User: What surface of the target does this minibinder cover? The target is a lipocalin/cytosolic fatty-acid binding domain-containing protein from Campylobacterales.

Target sequence: MLELIGMIDLERYGGEWLEMARKPFYFQNKCIASKALYNDIEYKDGKPYKIKVRNSCVTKQGKINVSDGKAKIVGADNRSLSVSFSFFTDWMRKPNYEVLYLDKDYSQAVIGTLNKKYLWILSRKVLDRSAIEKLLEKAKAMGYDTTDIIYDDWEMLKQIKPSFLGI

Starting binder: SMEKFKEVAEEFKEEGEKAIALMIKYGDIDDAEELTELLQKVMDLVDNPEKFDEDDFVEYVSKASYIIDQFYKDNGLKIPYLQ

Structure prediction before any mutation:
């Protein structure tokens, strides 16, 4: 059962989110740990219209990969976004980012796609495995296959690139 | 519309071919081959509207764009179509 999240306050949703776990995703193949930054909300006719997105990760070799893009609000309650990182897809509005769960404190989120092929577990802080598993159970209850989950390795990250966490 | 997809695909093909030529010059042969295959897949989609799948279009363009953008970034080159 989805927890009712109502209208998402995009100003509160903004800022930095650490990835705890995900399903396989081509663009993150080399990443040991990833984070997202959502900021600079643009308004059109008093409604949120577009958000700047910066996705970044660290590889096993310690390289920081950064992708800058934008998200357009395309669904009700600010829960459905169309995120683009390519000049050639910026014109499109196909939803590819669905907020499936967001806790009351805006500290933990479950993100998926309509076809259920992709999934991300996001948190403001690094979670222990049991907390991650509880979030994955919510995705499983919604019909996501969670047998192929990749867990971000924040322990290794702290050893090879602690500055990524601001340490 | 299919007209917009085709317009975007033609522009993307032009920019992709420029990138492929540079990749070959820089010795990035495997990426050039992958980009070539992805460009062909994009053009096959827009040239066959009865079988067109928007998810495939986004997938191929996004993967190809990632390869192109990483190539320019890794070599300190300016991305020509972002001006």
């Amino acid at each position: 059962m989805l927890e009712l999240i109502g209208m998402i306050d995009l100003e509160r949703y903004g800022g930095e989110w650490l990835e705890m776990a995900r399903k396989p995703f081509y663009f993150q193949n080399k990443c040991i740990a990833s984070k997202a930054l959502y900021n600079d909300i643009e308004y059109k006719d008093g409604k949120p219209y577009k958000i700047k997105v910066r996705n970044s990760c660290v590889t096993k070799q310690g390289k920081i990969n950064v992708s800058d893009g934008k998200a357009k609000i395309v669904g009700a309650d600010n829960r459905s976004l169309s995120v683009s990182f390519s000049f050639f897809t910026d014109w499109m509005r196909k939803p590819n980012y669905e907020v499936l769960y967001l806790d009351k404190d805006y500290s933990q989120a479950v993100i998926g796609t309509l076809n259920k092929k992709y999934l991300w577990i996001l948190s403001r802080k690094v979670l222990d495995r049991s907390a991650i598993e509880k979030l994955l159970e919510k995705a499983k209850a919604m019909g996501y296959d969670t047998t192929d989950i990749i867990y971000d390795d924040w322990e290794m990250l702290k050893q090879i690139k602690p500055s990524f966490l601001g340490i | 519309s299919m007209e917009k997809f085709k317009e975007v695909a033609e522009e993307f093909k032009e920019e992709g071919e420029k990138a492929i030529a540079l990749m070959i010059k820089y010795g990035d042969i495997d990426d050039a081959e992958e980009l070539t295959e992805l460009l062909q897949k994009v053009m096959d989609l827009v040239d066959n509207p009865e079988k067109f799948d928007e998810d495939d279009f986004v997938e191929y363009v996004s993967k190809a764009s990632y390869i192109i953008d990483q190539f320019y970034k890794d070599n300190g080159l300016k991305i020509p179509y972002l001006q």

Reply: It mainly covers two hydrophobic loop patches. Target F87, F88, T89, W91 and M92 meet binder helices 1 and 3 and the tail, while target Y26 and F27 meet helices 2 and 3. All structures and changes in binding here are computed, with no measurement to confirm them.

User: Binder Y66, in helix 3, rests against target F27. What does Y66F do?

Reply: It is predicted to be harmless, but brings no gain and is not kept. The ring still meets target F27, suggesting the hydroxyl adds little.

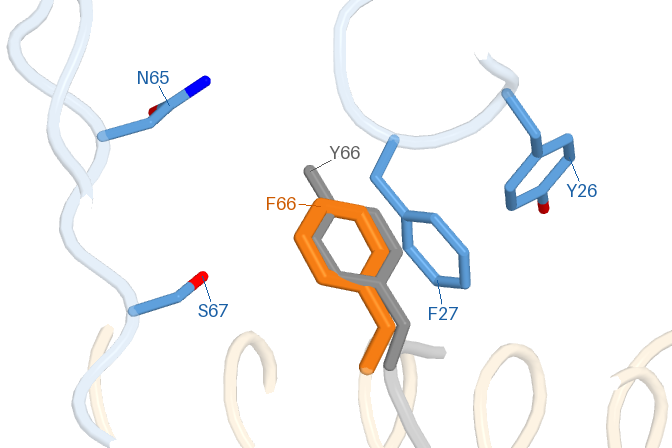
Y66F is shown with target Y26 and F27, with the old side chain gray, the new one orange and target residues blue. Throughout, dashed lines are the polar contacts of just the one model drawn; a bond that most other predictions lack is treated as absent in the text.

User: What about E11L in helix 1, where glutamate touches target F88?

Reply: The variant ranks about level with the start, which stays in place. Leucine also touches target F88, and its extra hydrophobicity seems to earn nothing.

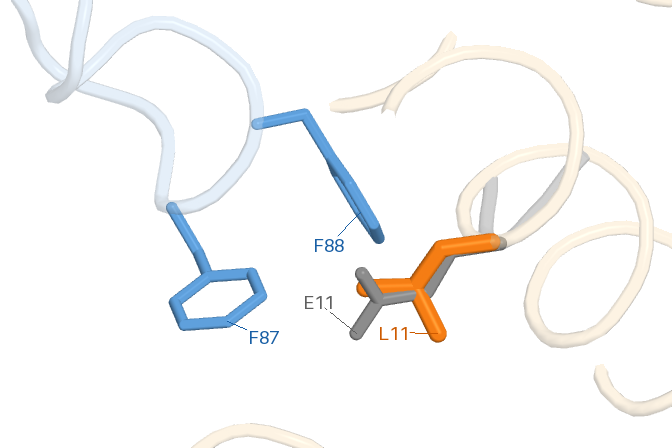
E11L is shown beside target F87 and F88.

User: Binder D55, in helix 3, forms a salt bridge with target K94. How does D55W fare?

Reply: Predicted affinity is essentially unchanged, so aspartate stays. Tryptophan lies across target K94, N96, T113 and N115, while binder E11 loses target F88. The broader packing may simply offset the lost charge pair.

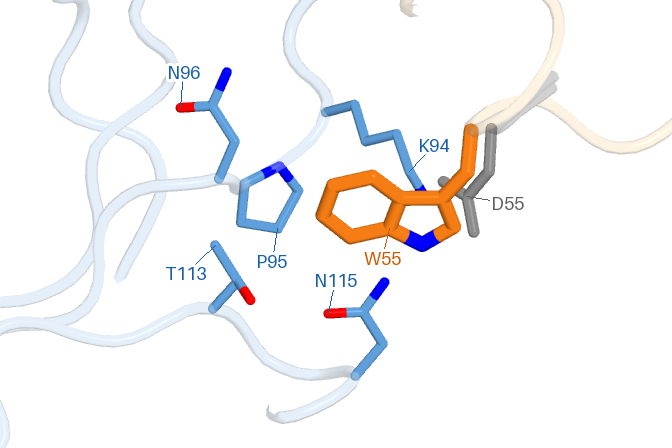
D55W is shown with target K94, N96, T113 and N115.

User: And F5I? That helix 1 ring sits against target W91 and M92.

Reply: This variant underperforms in silico and is dropped. Isoleucine reaches only target W91, although binder D55 gains packing against target K94. A smaller, branched side chain probably replaces a broad aromatic face poorly.

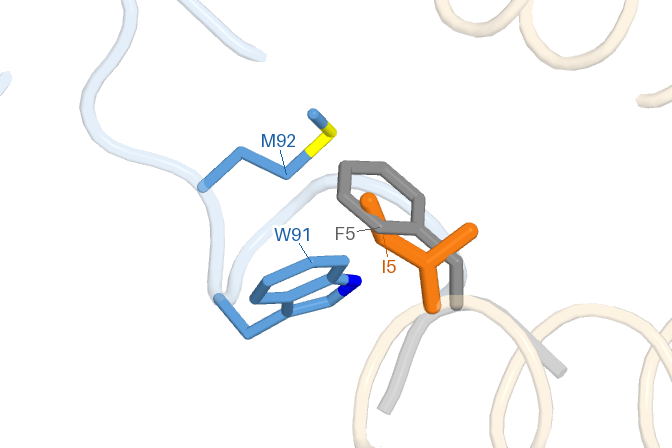
F5I is shown beside target W91 and M92.

User: Suppose that ring changes through F5R, together with V61N in helix 3, where valine contacts target T89?

Reply: The pair ranks far worse and is discarded. Arginine keeps target W91, and asparagine only grazes target T89 and M92. Binder V8 loses target F88 and binder E54 loses target M92, despite new contacts elsewhere. Polar groups likely suit this oily patch badly, but the blame cannot be divided.

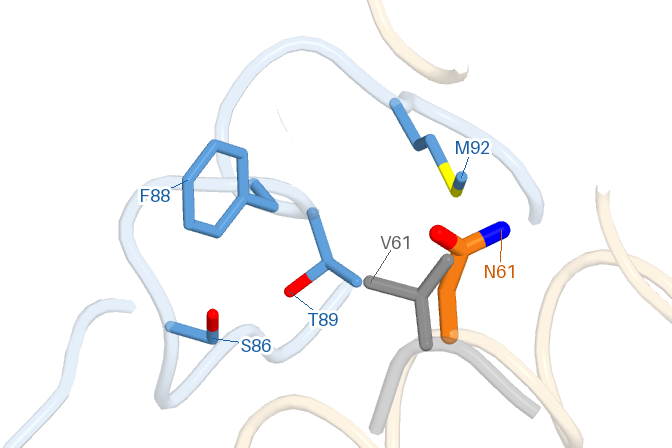
V61N is shown with target F88, T89 and M92.

User: What about V8M with E54N? Binder V8 touches target F88 and W91 from helix 1, and binder E54 touches target M92 and K94 from helix 3.

Reply: Together they are computed to be strongly unfavorable, and neither is kept. Methionine retains both partners, while asparagine keeps only target M92. Binder Y81 and L82 lose target F87, and binder E11 loses target F88. The longer methionine might push the loop away, though either edit could be responsible.

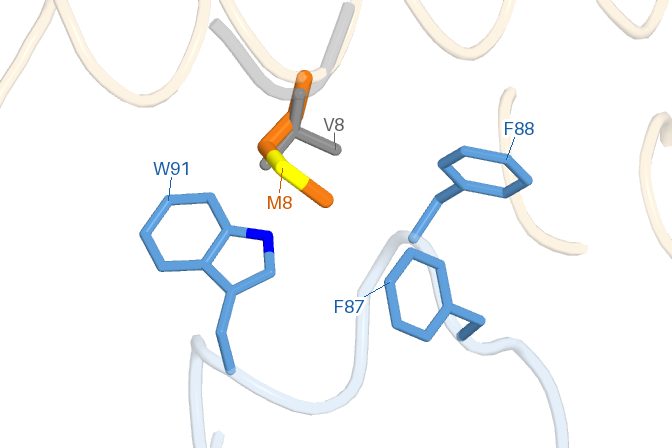
V8M is shown with target F87, F88 and W91.

User: In helix 3, binder F57 leans on target M92, and binder V61 on target T89. What happens with F57I and V61Q?

Reply: Predicted affinity is much lower, so the start remains the best design so far. Isoleucine makes no lasting target contact, and glutamine merely brushes target F88, T89 and M92. Binder E54 loses target M92, while binder E59 gains a salt bridge to target K117. Weakened hydrophobic packing plausibly explains the combined result.

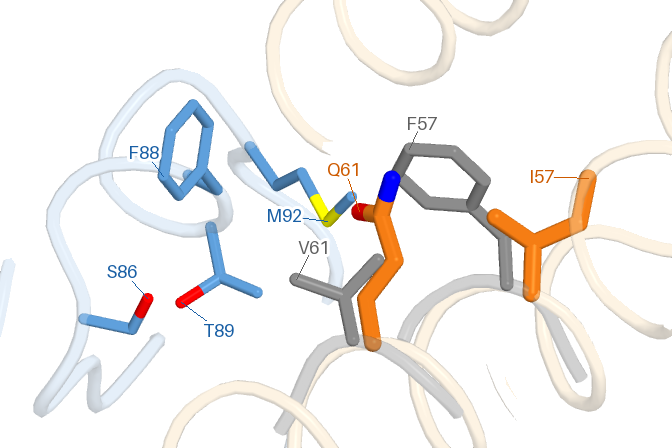
F57I and V61Q are shown with target F88, T89 and M92.

User: The binder's K63, in helix 3, lies against target Y26. How does K63Q compare?

Reply: It ranks about the same and is not adopted. Glutamine touches target Y26 and F27, and binder E59 gains a salt bridge to target K117 and a hydrogen bond to target Y118. The positive charge appears dispensable.

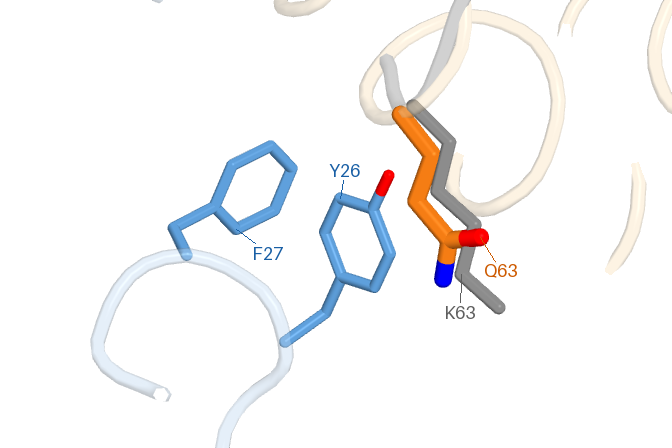
Binder K63Q is shown beside target Y26 and F27.

User: What if Y66F, at target F27, comes with I68M, a helix 3 position without a stable target contact?

Reply: This variant outperforms the start in silico, and both edits carry forward. Methionine reaches target F88, while phenylalanine keeps target F27. Binder E11 also gains target F87, and binder V61 gains target F88. Since Y66F alone is neutral, the likely contributor is I68M, whose flexible side chain can fit against an aromatic ring.

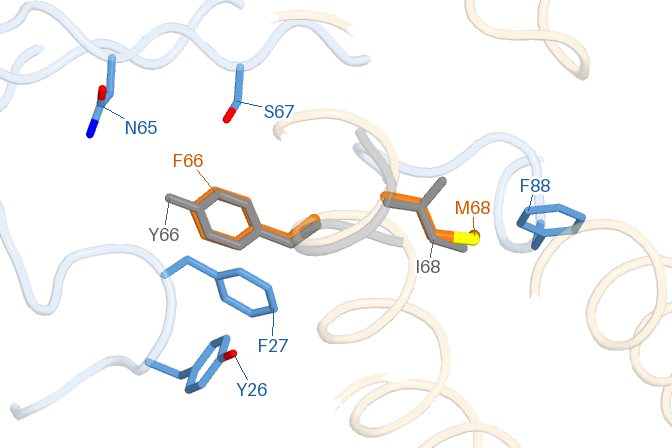
Y66F and I68M are shown with target Y26, F27 and F88.

User: On that design, what does F12L do? The helix 1 phenylalanine contacts target F88.

Reply: It is predicted to be helpful and joins the best design so far. Leucine still meets target F88, and binder V61 loses target T89. These contacts do not explain the gain, though a smaller residue may ease crowding.

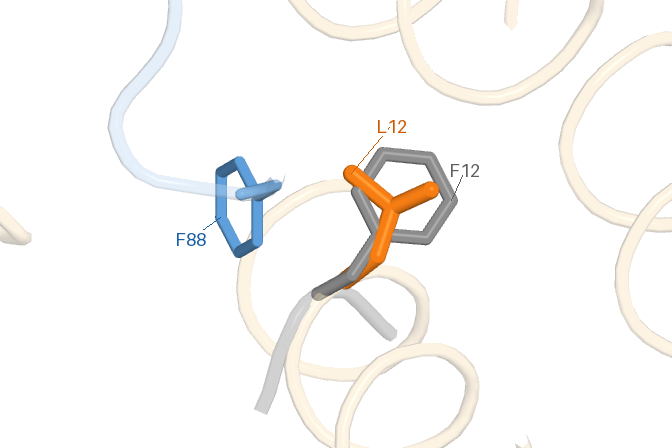
F12L is shown beside target F88.

User: How about K63M with K78P? Binder K63 now touches target Y26 and F27, while binder K78 sits in a loop without a regular target partner.

Reply: The ranking hardly moves, and both lysines stay. Methionine keeps both aromatic partners, proline gains none, and binder V61 regains target T89. Methionine probably substitutes for lysine's hydrocarbon stem.

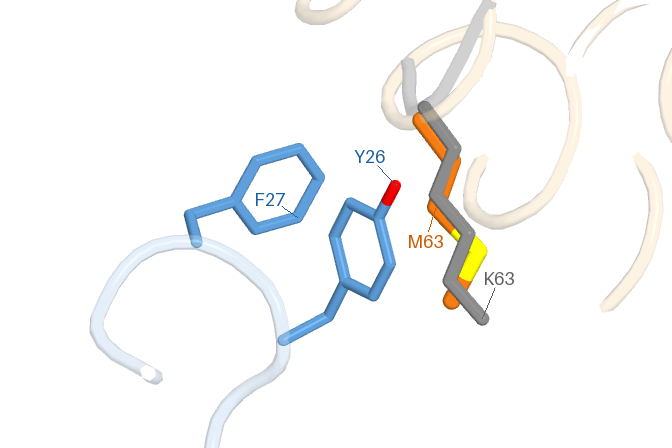
Binder K63M is shown with target Y26 and F27.

User: And K63E, at the same binder lysine against those two rings?

Reply: That is predicted to be very harmful and is rejected. Glutamate keeps both contacts and binder V61 regains target T89, so the contacts offer no explanation. Because glutamine and methionine are tolerated, negative charge is the likely problem, perhaps through proximity to the ring faces or to the binder's own acidic residues.

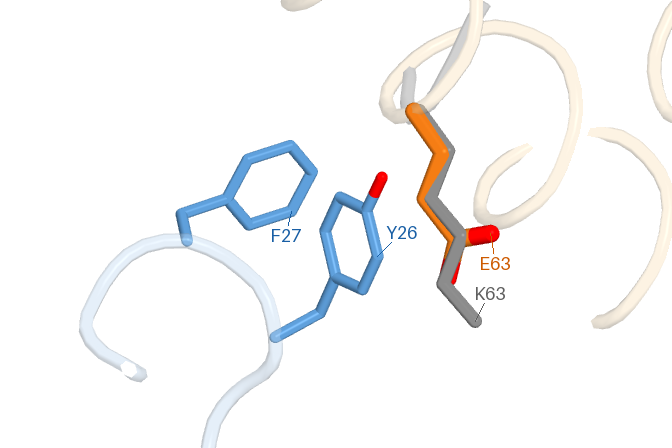
Binder K63E is shown with target Y26 and F27.

User: What about E11Y with E34D? Binder E11 touches target F87 and F88, and binder E34, in helix 2, hydrogen-bonds to target Y26.

Reply: The pair is computed to be neutral and is not kept. Tyrosine contacts the same two rings, while the shorter aspartate loses the hydrogen bond. Either both changes matter little or their effects cancel.

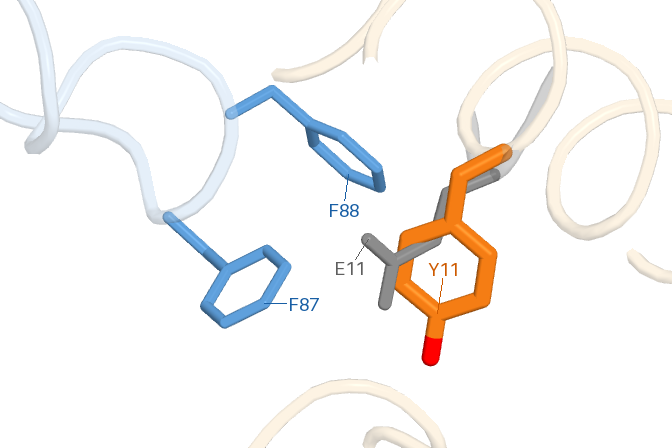
E11Y is shown beside target F87 and F88.

User: How does F5Y fare, where the binder's ring meets target W91 and M92?

Reply: Predicted affinity is similar, so phenylalanine stays. Tyrosine keeps only target W91, just as isoleucine does, yet carries no evident penalty. This suggests that the aromatic ring matters more than the contact with target M92.

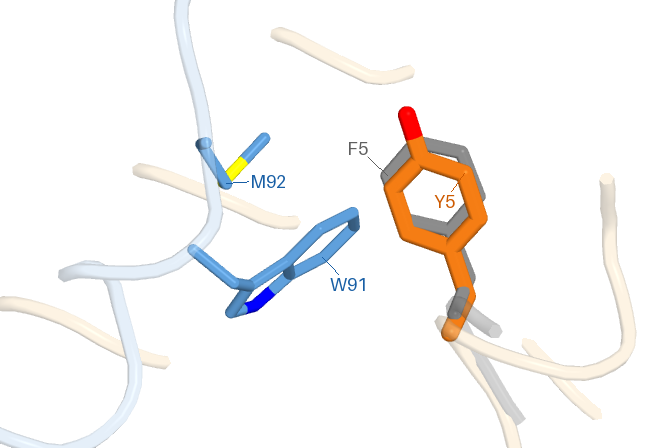
F5Y is shown with target W91 and M92.

User: What of S62W with F66M in helix 3? Binder S62 touches target F27, and binder F66 touches target Y26 and F27.

Reply: The variant ranks worse than the best design so far and is dropped. Tryptophan reaches target F25, F27 and F85, but methionine holds only target F27. Binder E34 loses its hydrogen bond to target Y26, and binder E11 loses target F87. Added bulk may shift the binder, or the missing ring may matter.

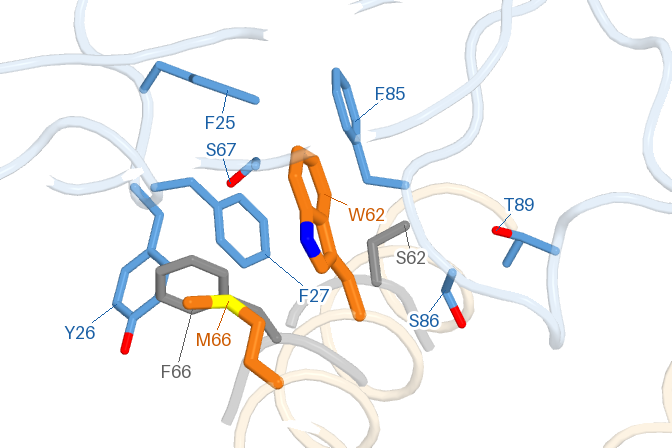
S62W and F66M are shown with target F25, Y26, F27 and F85.

User: Which design comes out best overall?

Reply: The one carrying F12L, Y66F and I68M. It ranks far better than the start, and its interface is predicted with confidence.

Final binder: SMEKFKEVAEELKEEGEKAIALMIKYGDIDDAEELTELLQKVMDLVDNPEKFDEDDFVEYVSKASFIMDQFYKDNGLKIPYLQ

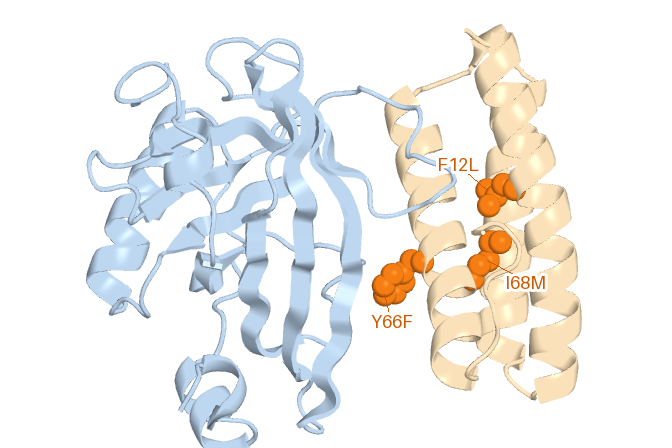
The final complex is shown with the target pale blue, the binder pale orange and the side chains changed by F12L, Y66F and I68M as orange spheres.

User: So what does this target want from a binder?

Reply: The predictions favor well-fitted hydrophobic packing around target F88, with leucine at binder position 12 and methionine at 68, alongside valines at 8 and 61. They also favor an aromatic residue at binder position 5 against target W91. Binder V58 covers target M92, and binder Y81 and L82 cover target F87.

At target Y26 and F27, binder position 66 accepts phenylalanine or tyrosine, and position 63 accepts lysine, glutamine or methionine. In the modelled complex, binder E34 and S65 hydrogen-bond to target Y26 and S86, while binder D55 and D74 pair with target K94 and K63.

The predictions argue against glutamate at binder position 63 and isoleucine at 5. From paired edits only, they also disfavor polar residues at 61 alongside F5R or F57I, V8M with E54N, and S62W with F66M.